# Fitting a minibinder to the surface of PhnH

A surface that mixes greasy side chains with charges poses a chemical problem: a binder must cover the nonpolar atoms without stranding polar groups away from water. The target here, the phosphonate metabolism protein PhnH from Thermus, presented such a mixture across its helices, strands and loops. The starting binder had 66 residues and three helices.

Target sequence: MNLHVPAEERRTQRTFRALLEAMAYPSRVFPLKASSPKEALLRVAETLVDGRVALHAPAHLASALAHRGVRVVPPEEADYVFLEDAAGLENLLPRVRLGHPLAPEEGATLVVAAPLGRGPLLRARGPGIPGEASFRLQVPLGVWPLRESLLSFPLGFDLILVDGRGVLALPRTVEVRPWDT

Starting binder: SFSFRFKLFFKKIIRQPFSADDDLLDLLRKLLRKLDDEELFRFFEAVESSLSPEEIRERLVERVRR

Predicted complex (target, then binder):
Amino acid sequence: MNLHVPAEERRTQRTFRALLEAMAYPSRVFPLKASSPKEALLRVAETLVDGRVALHAPAHLASALAHRGVRVVPPEEADYVFLEDAAGLENLLPRVRLGHPLAPEEGATLVVAAPLGRGPLLRARGPGIPGEASFRLQVPLGVWPLRESLLSFPLGFDLILVDGRGVLALPRTVEVRPWDT
Amino acid sequence: SFSFRFKLFFKKIIRQPFSADDDLLDLLRKLLRKLDDEELFRFFEAVESSLSPEEIRERLVERVRR
């Protein structure tokens, strides 16, 4: 029984579990208790972001996190990049941190709101995926070849996609292609 | 705090490119299946900034076996 844990901590525990599941089973959707994409971004931010990290985010999200002393920066400097709409992703990806060989973990983590289970059909392969997986994301198709051109293991960035119901992760280790390619 | 421990684990384990390591992913999956939210919380409470990724992996192995 976990009645001794405050409601806020139980919410963060559930969000963190969903994030771990998404990273352990890339391409699969895991439930995230949120009523909107904006709330989903906040649930992830409150779980992952503190005053030790550099943040690029919409103004309303940065304001919601201001009490944590976060440092708001351009994408080129950010540990975490939050994007409320996938439409801007093609312009953003060339600007984010990719890390370097001695500290690949300094590559950015992008958290992007986009409808899951809708939009173009994609296929993915890599660690955590038996064979090949297929799934739909409402993300412009040009994102995927651009992402593949930017990633050079161990360098790169990781994608976490959320909507009001769920989370799906695409770590840098996973190849993603539009279905017809 | 609790949130700090999650961030520490995320940084040291999840953001490291050893997610290409199928054995680590399998350990993480087993942990997620085995632990409820409170047990997962208590596991991450023990993660300290001084622990190396290797030490955290050893704790994963031990906890999965218990």
């Amino acid at each position: 029984m976990n009645l001794h844990v405050p409601a806020e901590e139980r919410r963060t525990q559930r969000t963190f579990r969903a994030l771990l599941e998404a990273m352990a089973y890339p391409s699969r959707v895991f439930p995230l208790k949120a009523s909107s994409p904006k709330e989903a971004l906040l649930r992830v931010a409150e779980t992952l972001v503190d005053g030790r990290v550099a943040l690029h985010a919409p103004a309303h999200l940065a304001s919601a996190l201001a009490h944590r002393g976060v440092r708001v920066v351009p994408p080129e400097e950010a540990d975490y990049v939050f994007l409320e709409d996938a439409a801007g992703l093609e312009n953003l990806l060339p600007r984010v941190r990719l890390g370097h060989p001695l500290a690949p973990e300094e590559g950015a983590t992008l958290v992007v709101a986009a409808p899951l289970g809708r939009g173009p059909l994609l296929r993915a392969r890599g660690p955590g995926i038996p064979g090949e997986a297929s799934f739909r994301l409402q993300v412009p198709l040009g994102v995927w070849p651009l992402r593949e051109s930017l990633l050079s293991f161990p360098l790169g960035f990781d994608l976490i996609l959320v909507d009001g119901r769920g989370v799906l992760a695409l770590p840098r280790t996973v190849e993603v292609r539009p279905w017809d390619t | 705090s609790f949130s700090f421990r999650f961030k520490l684990f995320f940084k040291k384990i999840i953001r490291q490119p050893f997610s290409a390591d199928d054995d680590l992913l399998d350990l993480l999956r087993k942990l997620l299946r085995k632990l409820d939210d409170e047990e997962l919380f208590r596991f991450f409470e023990a993660v300290e900034s001084s622990l190396s990724p290797e030490e955290i992996r050893e704790r994963l192995v031990e906890r999965v076996r218990r």

All structures and binding effects described here were computed, not measured. Each mutant was built on the current lead, the best design up to that point, and compared with it. Substitutions always refer to the binder.

## 1. Phe2→Tyr/Leu32→Arg

Phe2, in the opening loop, grazed target Glu9. Leu32, in helix 2, lay against target Leu20 and Glu21, its backbone hydrogen-bonded to target Arg17. After these substitutions, the binder was predicted to hold on far more loosely than the starting design, which remained the lead. No reliable pose emerged. A charge forced against target Leu20 may have been costly, but the substitutions were not tested separately.

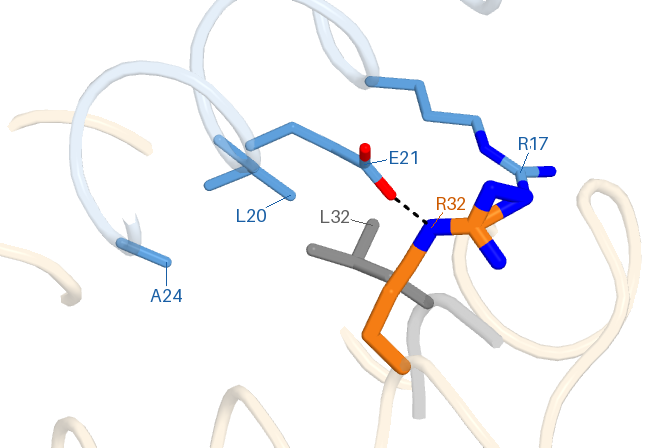
Leu32→Arg near target Arg17, Leu20 and Glu21, with the old side chain gray, the new one orange and target residues blue. The close-ups each come from a single predicted structure, whose polar contacts are dashed; the description keeps to bonds found in a majority of the models.

## 2. Arg15→Leu/Arg29→Asn

Arg15, in helix 1, hydrogen-bonded to target Thr109 and the backbone of Asp79, Glu105 and Gly107. Arg29, in helix 2, bonded to the target backbone at Ala24 and Gly128. Once both were replaced, predicted binding was neither tighter nor weaker, and the lead stood. Leu15 rested on target Arg172, and Asn29 bonded to target Tyr25. Binder Lys11 took over the bonds to target Glu105 and Gly107, perhaps compensating.

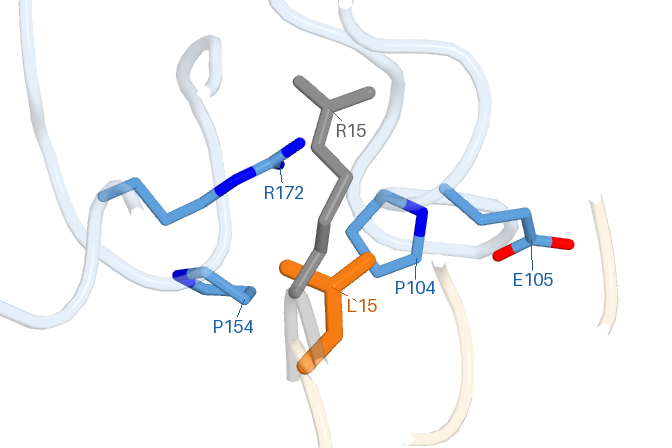
Arg15→Leu near target Glu105 and Arg172, with the old binder laid onto the new pose.

## 3. Lys7→Arg/Ser19→Ile

Lys7, in helix 1, ran along target residues Thr47 to Asp50, while loop residue Ser19 skimmed target Pro127 and Thr173. The predicted effect was favorable, and this mutant became the current lead. Arg7 formed a salt bridge with target Asp50 and bonded to the Thr47 backbone, while Ile19 met target Pro171. Arginine's longer reach or isoleucine's nonpolar surface could each have helped.

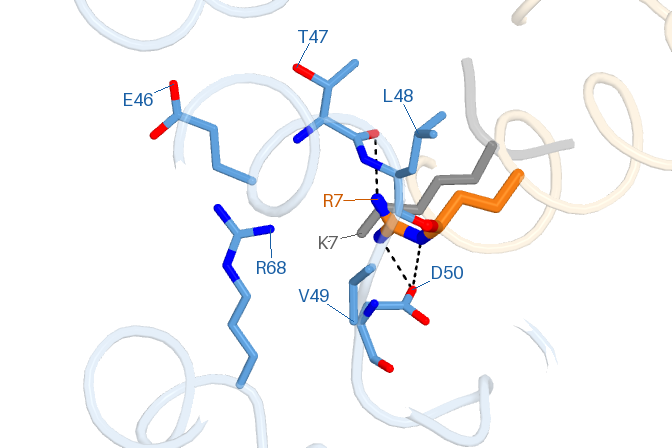
Lys7→Arg beside target Thr47, Asp50 and Arg68.

## 4. Phe10→Trp/Leu35→Tyr/Leu40→Ser

Phe10, in helix 1, touched target Leu19, Met23 and Leu48. The loop backbone at Leu35 bonded to target Arg17, and Leu40, in helix 3, covered target Arg17 and Leu20. After these substitutions, the modelled grip was far looser, and the lead was kept. The pose was too uncertain to assign contacts. Tryptophan may have crowded the nonpolar patch, or serine left it uncovered.

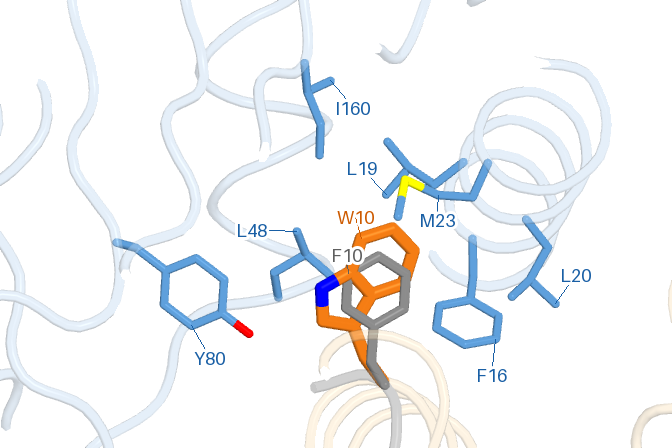
Phe10→Trp near target Leu19, Met23 and Leu48.

## 5. Ser3→Thr/Phe4→Tyr

Ser3 had no lasting contact, and Phe4, at the start of helix 1, leaned on target Arg52. With both substitutions introduced, predicted affinity barely moved, so neither was kept. Thr3 bonded to target Arg68 and the Glu46 backbone, and Tyr4 stayed on Arg52. Binder Arg7 lost its packing against target Asp50, possibly offsetting the gains.

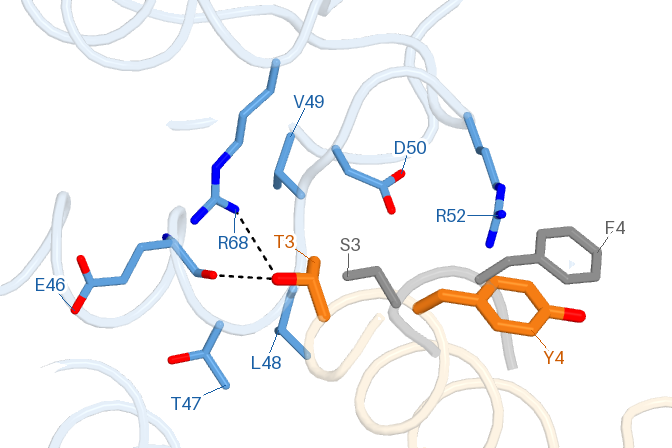
Ser3→Thr/Phe4→Tyr near target Glu46, Arg52 and Arg68.

## 6. Arg7→Tyr/Arg15→Asn/Arg33→Gln

Arg7 paired with target Asp50, Arg15 bonded to target Glu105, Gly107 and Thr109, and Arg33, in helix 2, bonded to target Tyr25. The computed effect was roughly neutral, leaving the lead in place. Tyr7 and Gln33 scarcely reached the target, but Asn15 bonded to target Asp158. Binder Ser3 and Lys11 picked up target Asp50 and Gly107, respectively, suggesting that these polar contacts were replaceable.

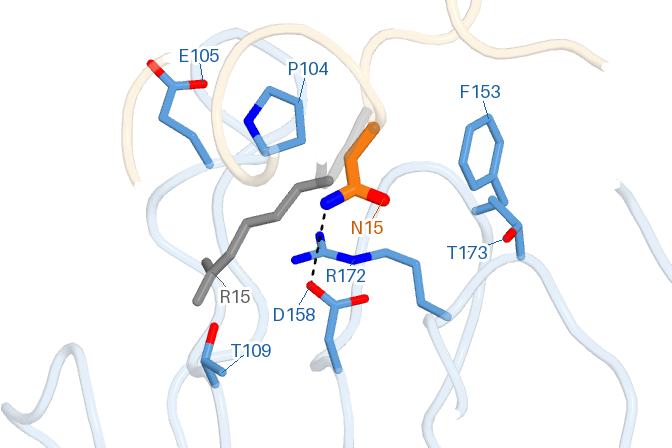
Arg15→Asn near target Thr109, Asp158 and Arg172.

## 7. Arg5→Glu/Lys11→Phe/Glu38→Asp

In helix 1, Arg5 had no steady partner and Lys11 formed a salt bridge with target Asp79. Glu38, in helix 3, bonded to target Asn2. After these substitutions, the binder was predicted to hold on far more tightly, and it became the current lead.

The pose shifted. Phe11 settled among target Phe16, Met23, Leu48 and Ile160, Glu5 lay against target Arg52, and Asp38 had no steady contact. Binder Phe2 now reached target Phe16, and binder Phe4 reached target Thr47. Burying an aromatic ring in a nonpolar cluster was the likeliest benefit, although no mutant isolated it.

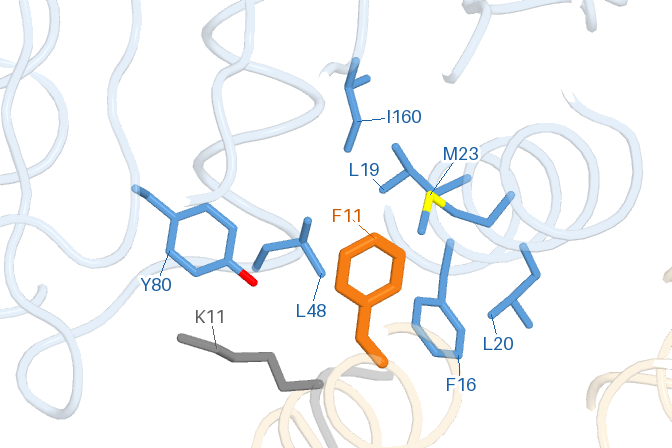
Lys11→Phe among target Phe16, Met23, Leu48 and Ile160, with the old binder laid onto the new pose.

## 8. Leu25→Arg/Phe41→Lys

Leu25, in helix 2, had no stable contact, while Phe41, in helix 3, covered target Gln13 and Arg14. Once these were replaced, the binder became much weaker in prediction and was set aside. Arg25 bonded to target Thr173, and Lys41 retained only Gln13. Trading a broad ring for a positive charge near target Arg14 may have hurt, as may disturbing the binder's own packing.

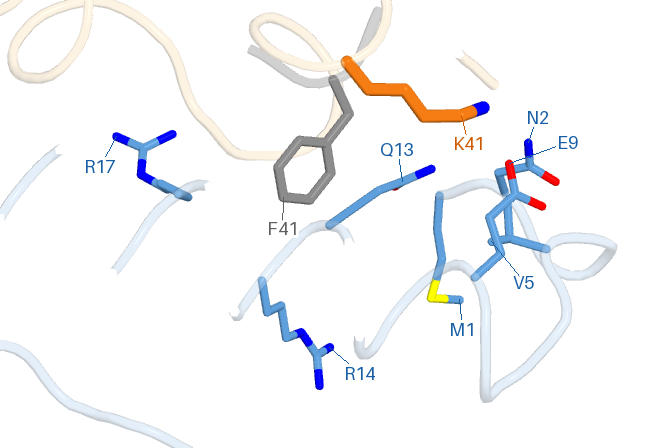
Phe41→Lys near target Gln13 and Arg14.

## 9. Ile14→Val/Asp38→Glu

Ile14, in helix 1, touched target Leu20 and Met23, whereas Asp38 had no regular partner. The pair had essentially no predicted effect and was not retained. Val14 kept target Met23 but lost Leu20, and Glu38 just brushed target Met1. A slightly smaller nonpolar residue apparently sufficed at position 14.

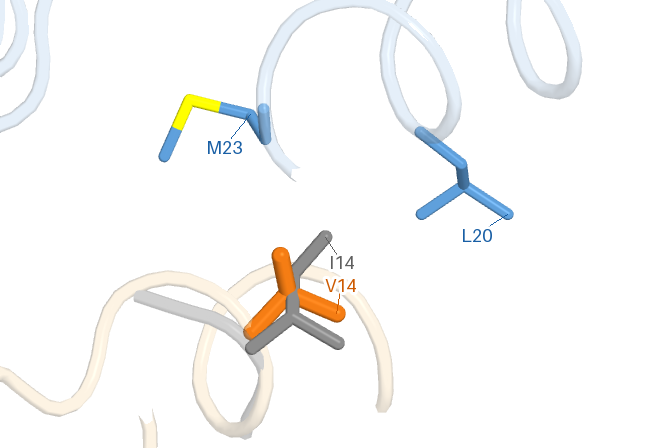
Ile14→Val beside target Leu20 and Met23.

## 10. Phe4→Ala/Leu8→Asp/Lys12→Arg

Along helix 1, Phe4 now covered target Thr47 to Asp50, Leu8 touched target Arg52 and Val53, and Lys12 grazed target Glu105. After these substitutions, the binder was expected to hold on more loosely, so the lead stayed. Ala4 hardly reached the target, Asp8 bonded to target Tyr80, and Arg12 paired with target Asp79. The new polar contacts seemingly did not repay the lost packing.

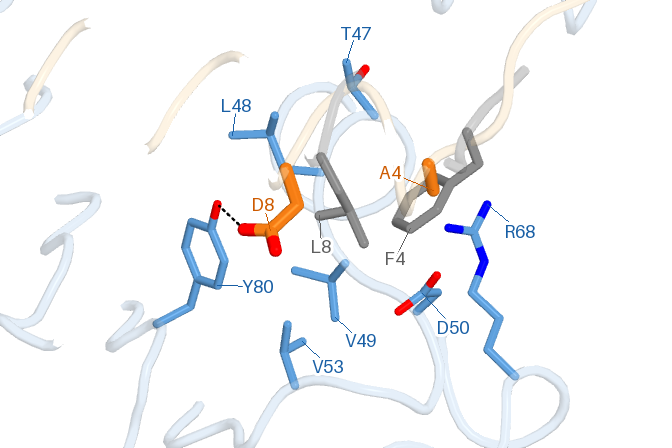
Phe4→Ala/Leu8→Asp near target Leu48, Val53 and Tyr80.

## 11. Phe4→Ala/Leu8→Asp/Leu25→Arg

Phe4 and Leu8 again started against the target stretch from Thr47 to Val53, with Leu25 lacking a steady contact. Once these substitutions were introduced, predicted binding became far weaker, and they were dropped. Ala4 and Asp8 behaved as before, and Arg25 bonded to target Thr173. The larger loss than in mutant 10 suggested that Arg25 hurt, that Arg12 had helped, or both.

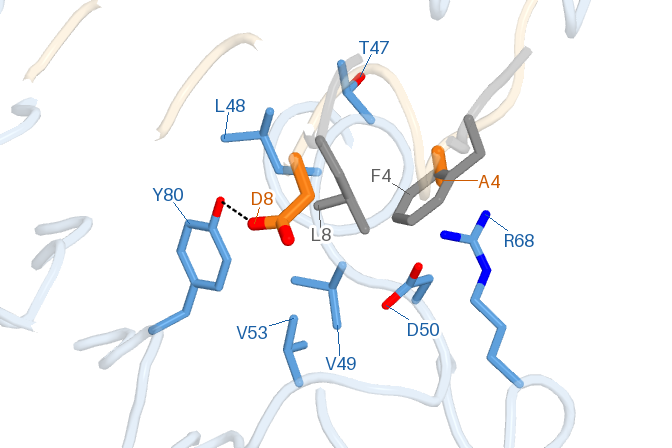
Phe4→Ala/Leu8→Asp near target Asp50, Val53 and Tyr80.

## 12. Phe4→Ala/Asp38→Glu

Phe4 lay across target Thr47 to Asp50, and Asp38 was without a partner. The computed effect was strongly unfavorable, and the lead was unchanged. The pose moved, bringing Ala4 to target Arg52 and Glu38 to target Gln13, while binder Phe2 lost target Gln13 and Phe16. Because Glu38 had been tolerated in mutant 9, the missing ring was the likelier cause.

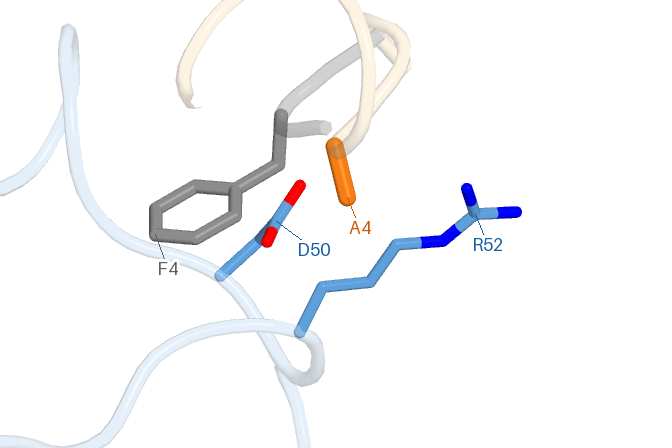
Phe4→Ala near target Asp50 and Arg52, with the old binder laid onto the new pose.

## 13. Glu5→Lys/Phe18→Tyr/Glu45→Gly

Glu5 rested on target Arg52, loop residue Phe18 on target Phe153 and Pro154, and Glu45, in helix 3, skimmed target Gln13. After these substitutions, the predicted hold was looser, and the lead remained. Tyr18 preserved the ring's contacts, but Lys5 and Gly45 made no lasting ones. Target Arg52 may have repelled the lysine, and glycine may have loosened helix 3.

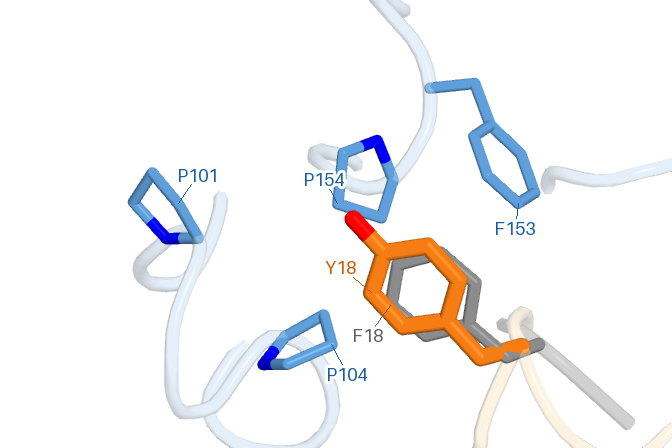
Phe18→Tyr beside target Phe153 and Pro154.

## 14. Ser1→Asp/Phe18→Met/Asp36→Tyr

Ser1 hydrogen-bonded to target Glu9, Phe18 touched target Phe153 and Pro154, and the loop backbone at Asp36 bonded to target Arg17. With these replaced, the binder was modelled as far weaker and was discarded. Met18 and Tyr36 kept those contacts, but Asp1 faced the like charge of target Glu9, and binder Phe2 lost target Gln13 and Phe16. Repulsion plausibly dislodged the N-terminus.

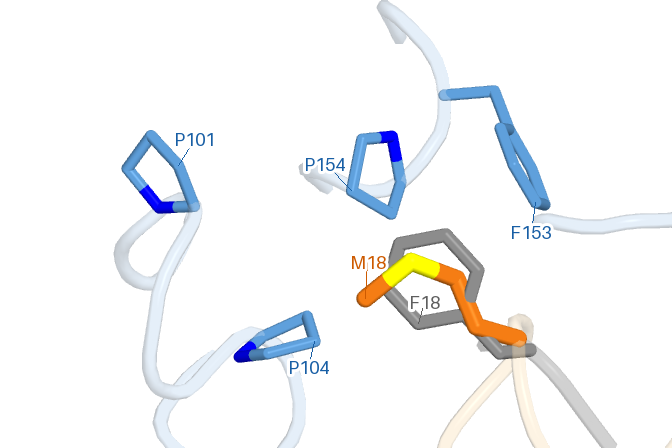
Phe18→Met near target Pro104, Phe153 and Pro154.

## 15. Phe4→Tyr/Arg33→Leu

Phe4 sat on target Thr47 to Asp50, and Arg33 only grazed target Tyr25. The predicted effect was strongly unfavorable, so the lead was kept. Tyr4 merely brushed target Arg52, Leu33 had no steady contact, and binder Phe11 lost target Ile160. Tyrosine had been tolerated in mutant 5, before the pose shifted. The ring's newer seat may not have accommodated a hydroxyl, although Leu33 could also have contributed.

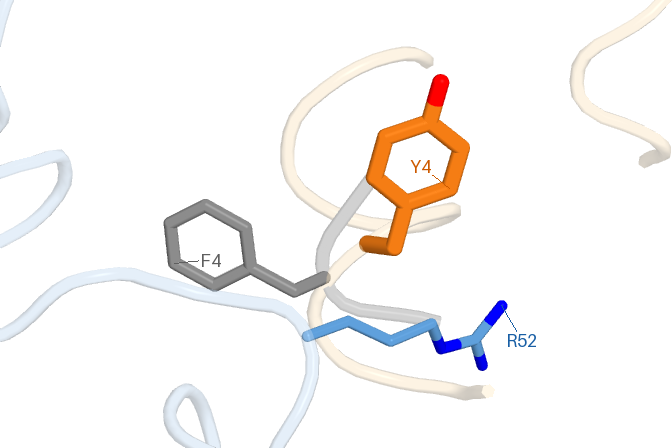
Phe4→Tyr near target Arg52, with the old binder laid onto the new pose.

## 16. Gln16→Ala/Pro17→Leu/Asp38→Glu

In the loop after helix 1, Gln16 touched target Glu105, and Pro17 nestled among target Pro104, Phe153, Pro154 and Arg172. Asp38 had no steady contact. After these substitutions, the binder was predicted to hold on far more loosely, and they were not kept. The pose shifted, Ala16 and Leu17 lost contact, and Glu38 met target Gln13. Proline's rigid ring had probably shaped the loop to fit.

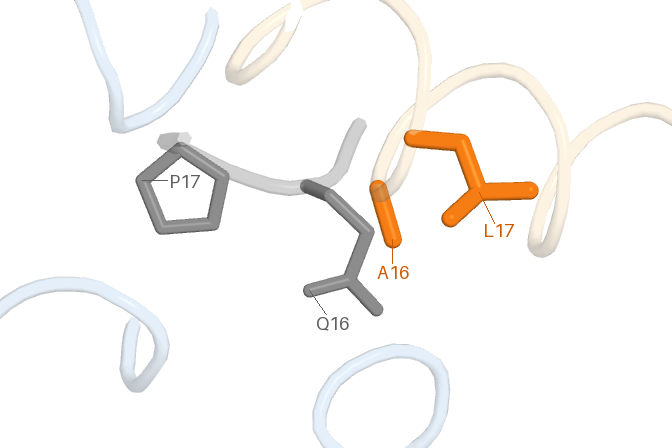
Gln16→Ala/Pro17→Leu, with the old binder laid onto the new pose and no target residue close enough to draw.

## What the predictions favored

The best design was mutant 7, carrying Arg5→Glu/Lys7→Arg/Lys11→Phe/Ser19→Ile/Glu38→Asp. It was predicted to bind far more tightly than the start, with a confidently modelled interface.

Final binder: SFSFEFRLFFFKIIRQPFIADDDLLDLLRKLLRKLDDDELFRFFEAVESSLSPEEIRERLVERVRR

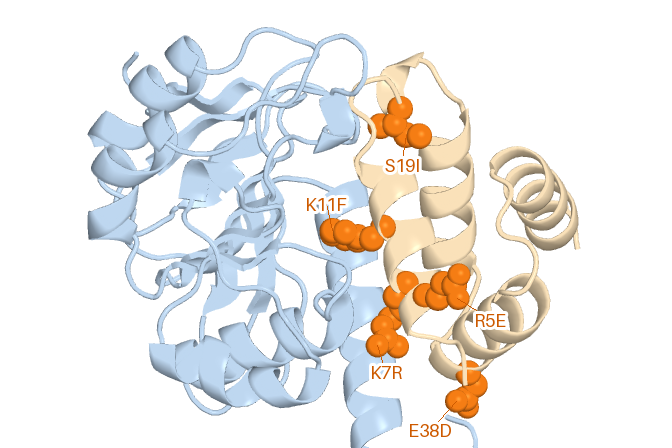
The final complex, with the target pale blue, the binder pale orange and side chains that differ from the start as orange spheres.

The predictions favored nonpolar cover over target Phe16, Leu20, Met23, Leu48 and Ile160, supplied by binder Phe10, Phe11, Leu32, Phe44 and either isoleucine or valine at position 14. Around this center they favored Phe4 on target Thr47 to Asp50, Pro17 and Phe18 against target Phe153 and Pro154, and Phe41 over target Gln13 and Arg14.

Polar groups suited the margins: binder Ser1 by target Glu9, binder Glu5 by target Arg52, and binder Asp37 and the neighboring backbone around target Arg17. Arginines at binder positions 7, 15 and 29 appeared replaceable in earlier leads.

With the caution that every mutant combined substitutions, the predictions argued against shrinking or hydroxylating binder Phe4 in the final pose and against replacing Pro17. They also disfavored charges at binder positions 8, 25, 32 and 41, and like charges facing target Glu9 or Arg52.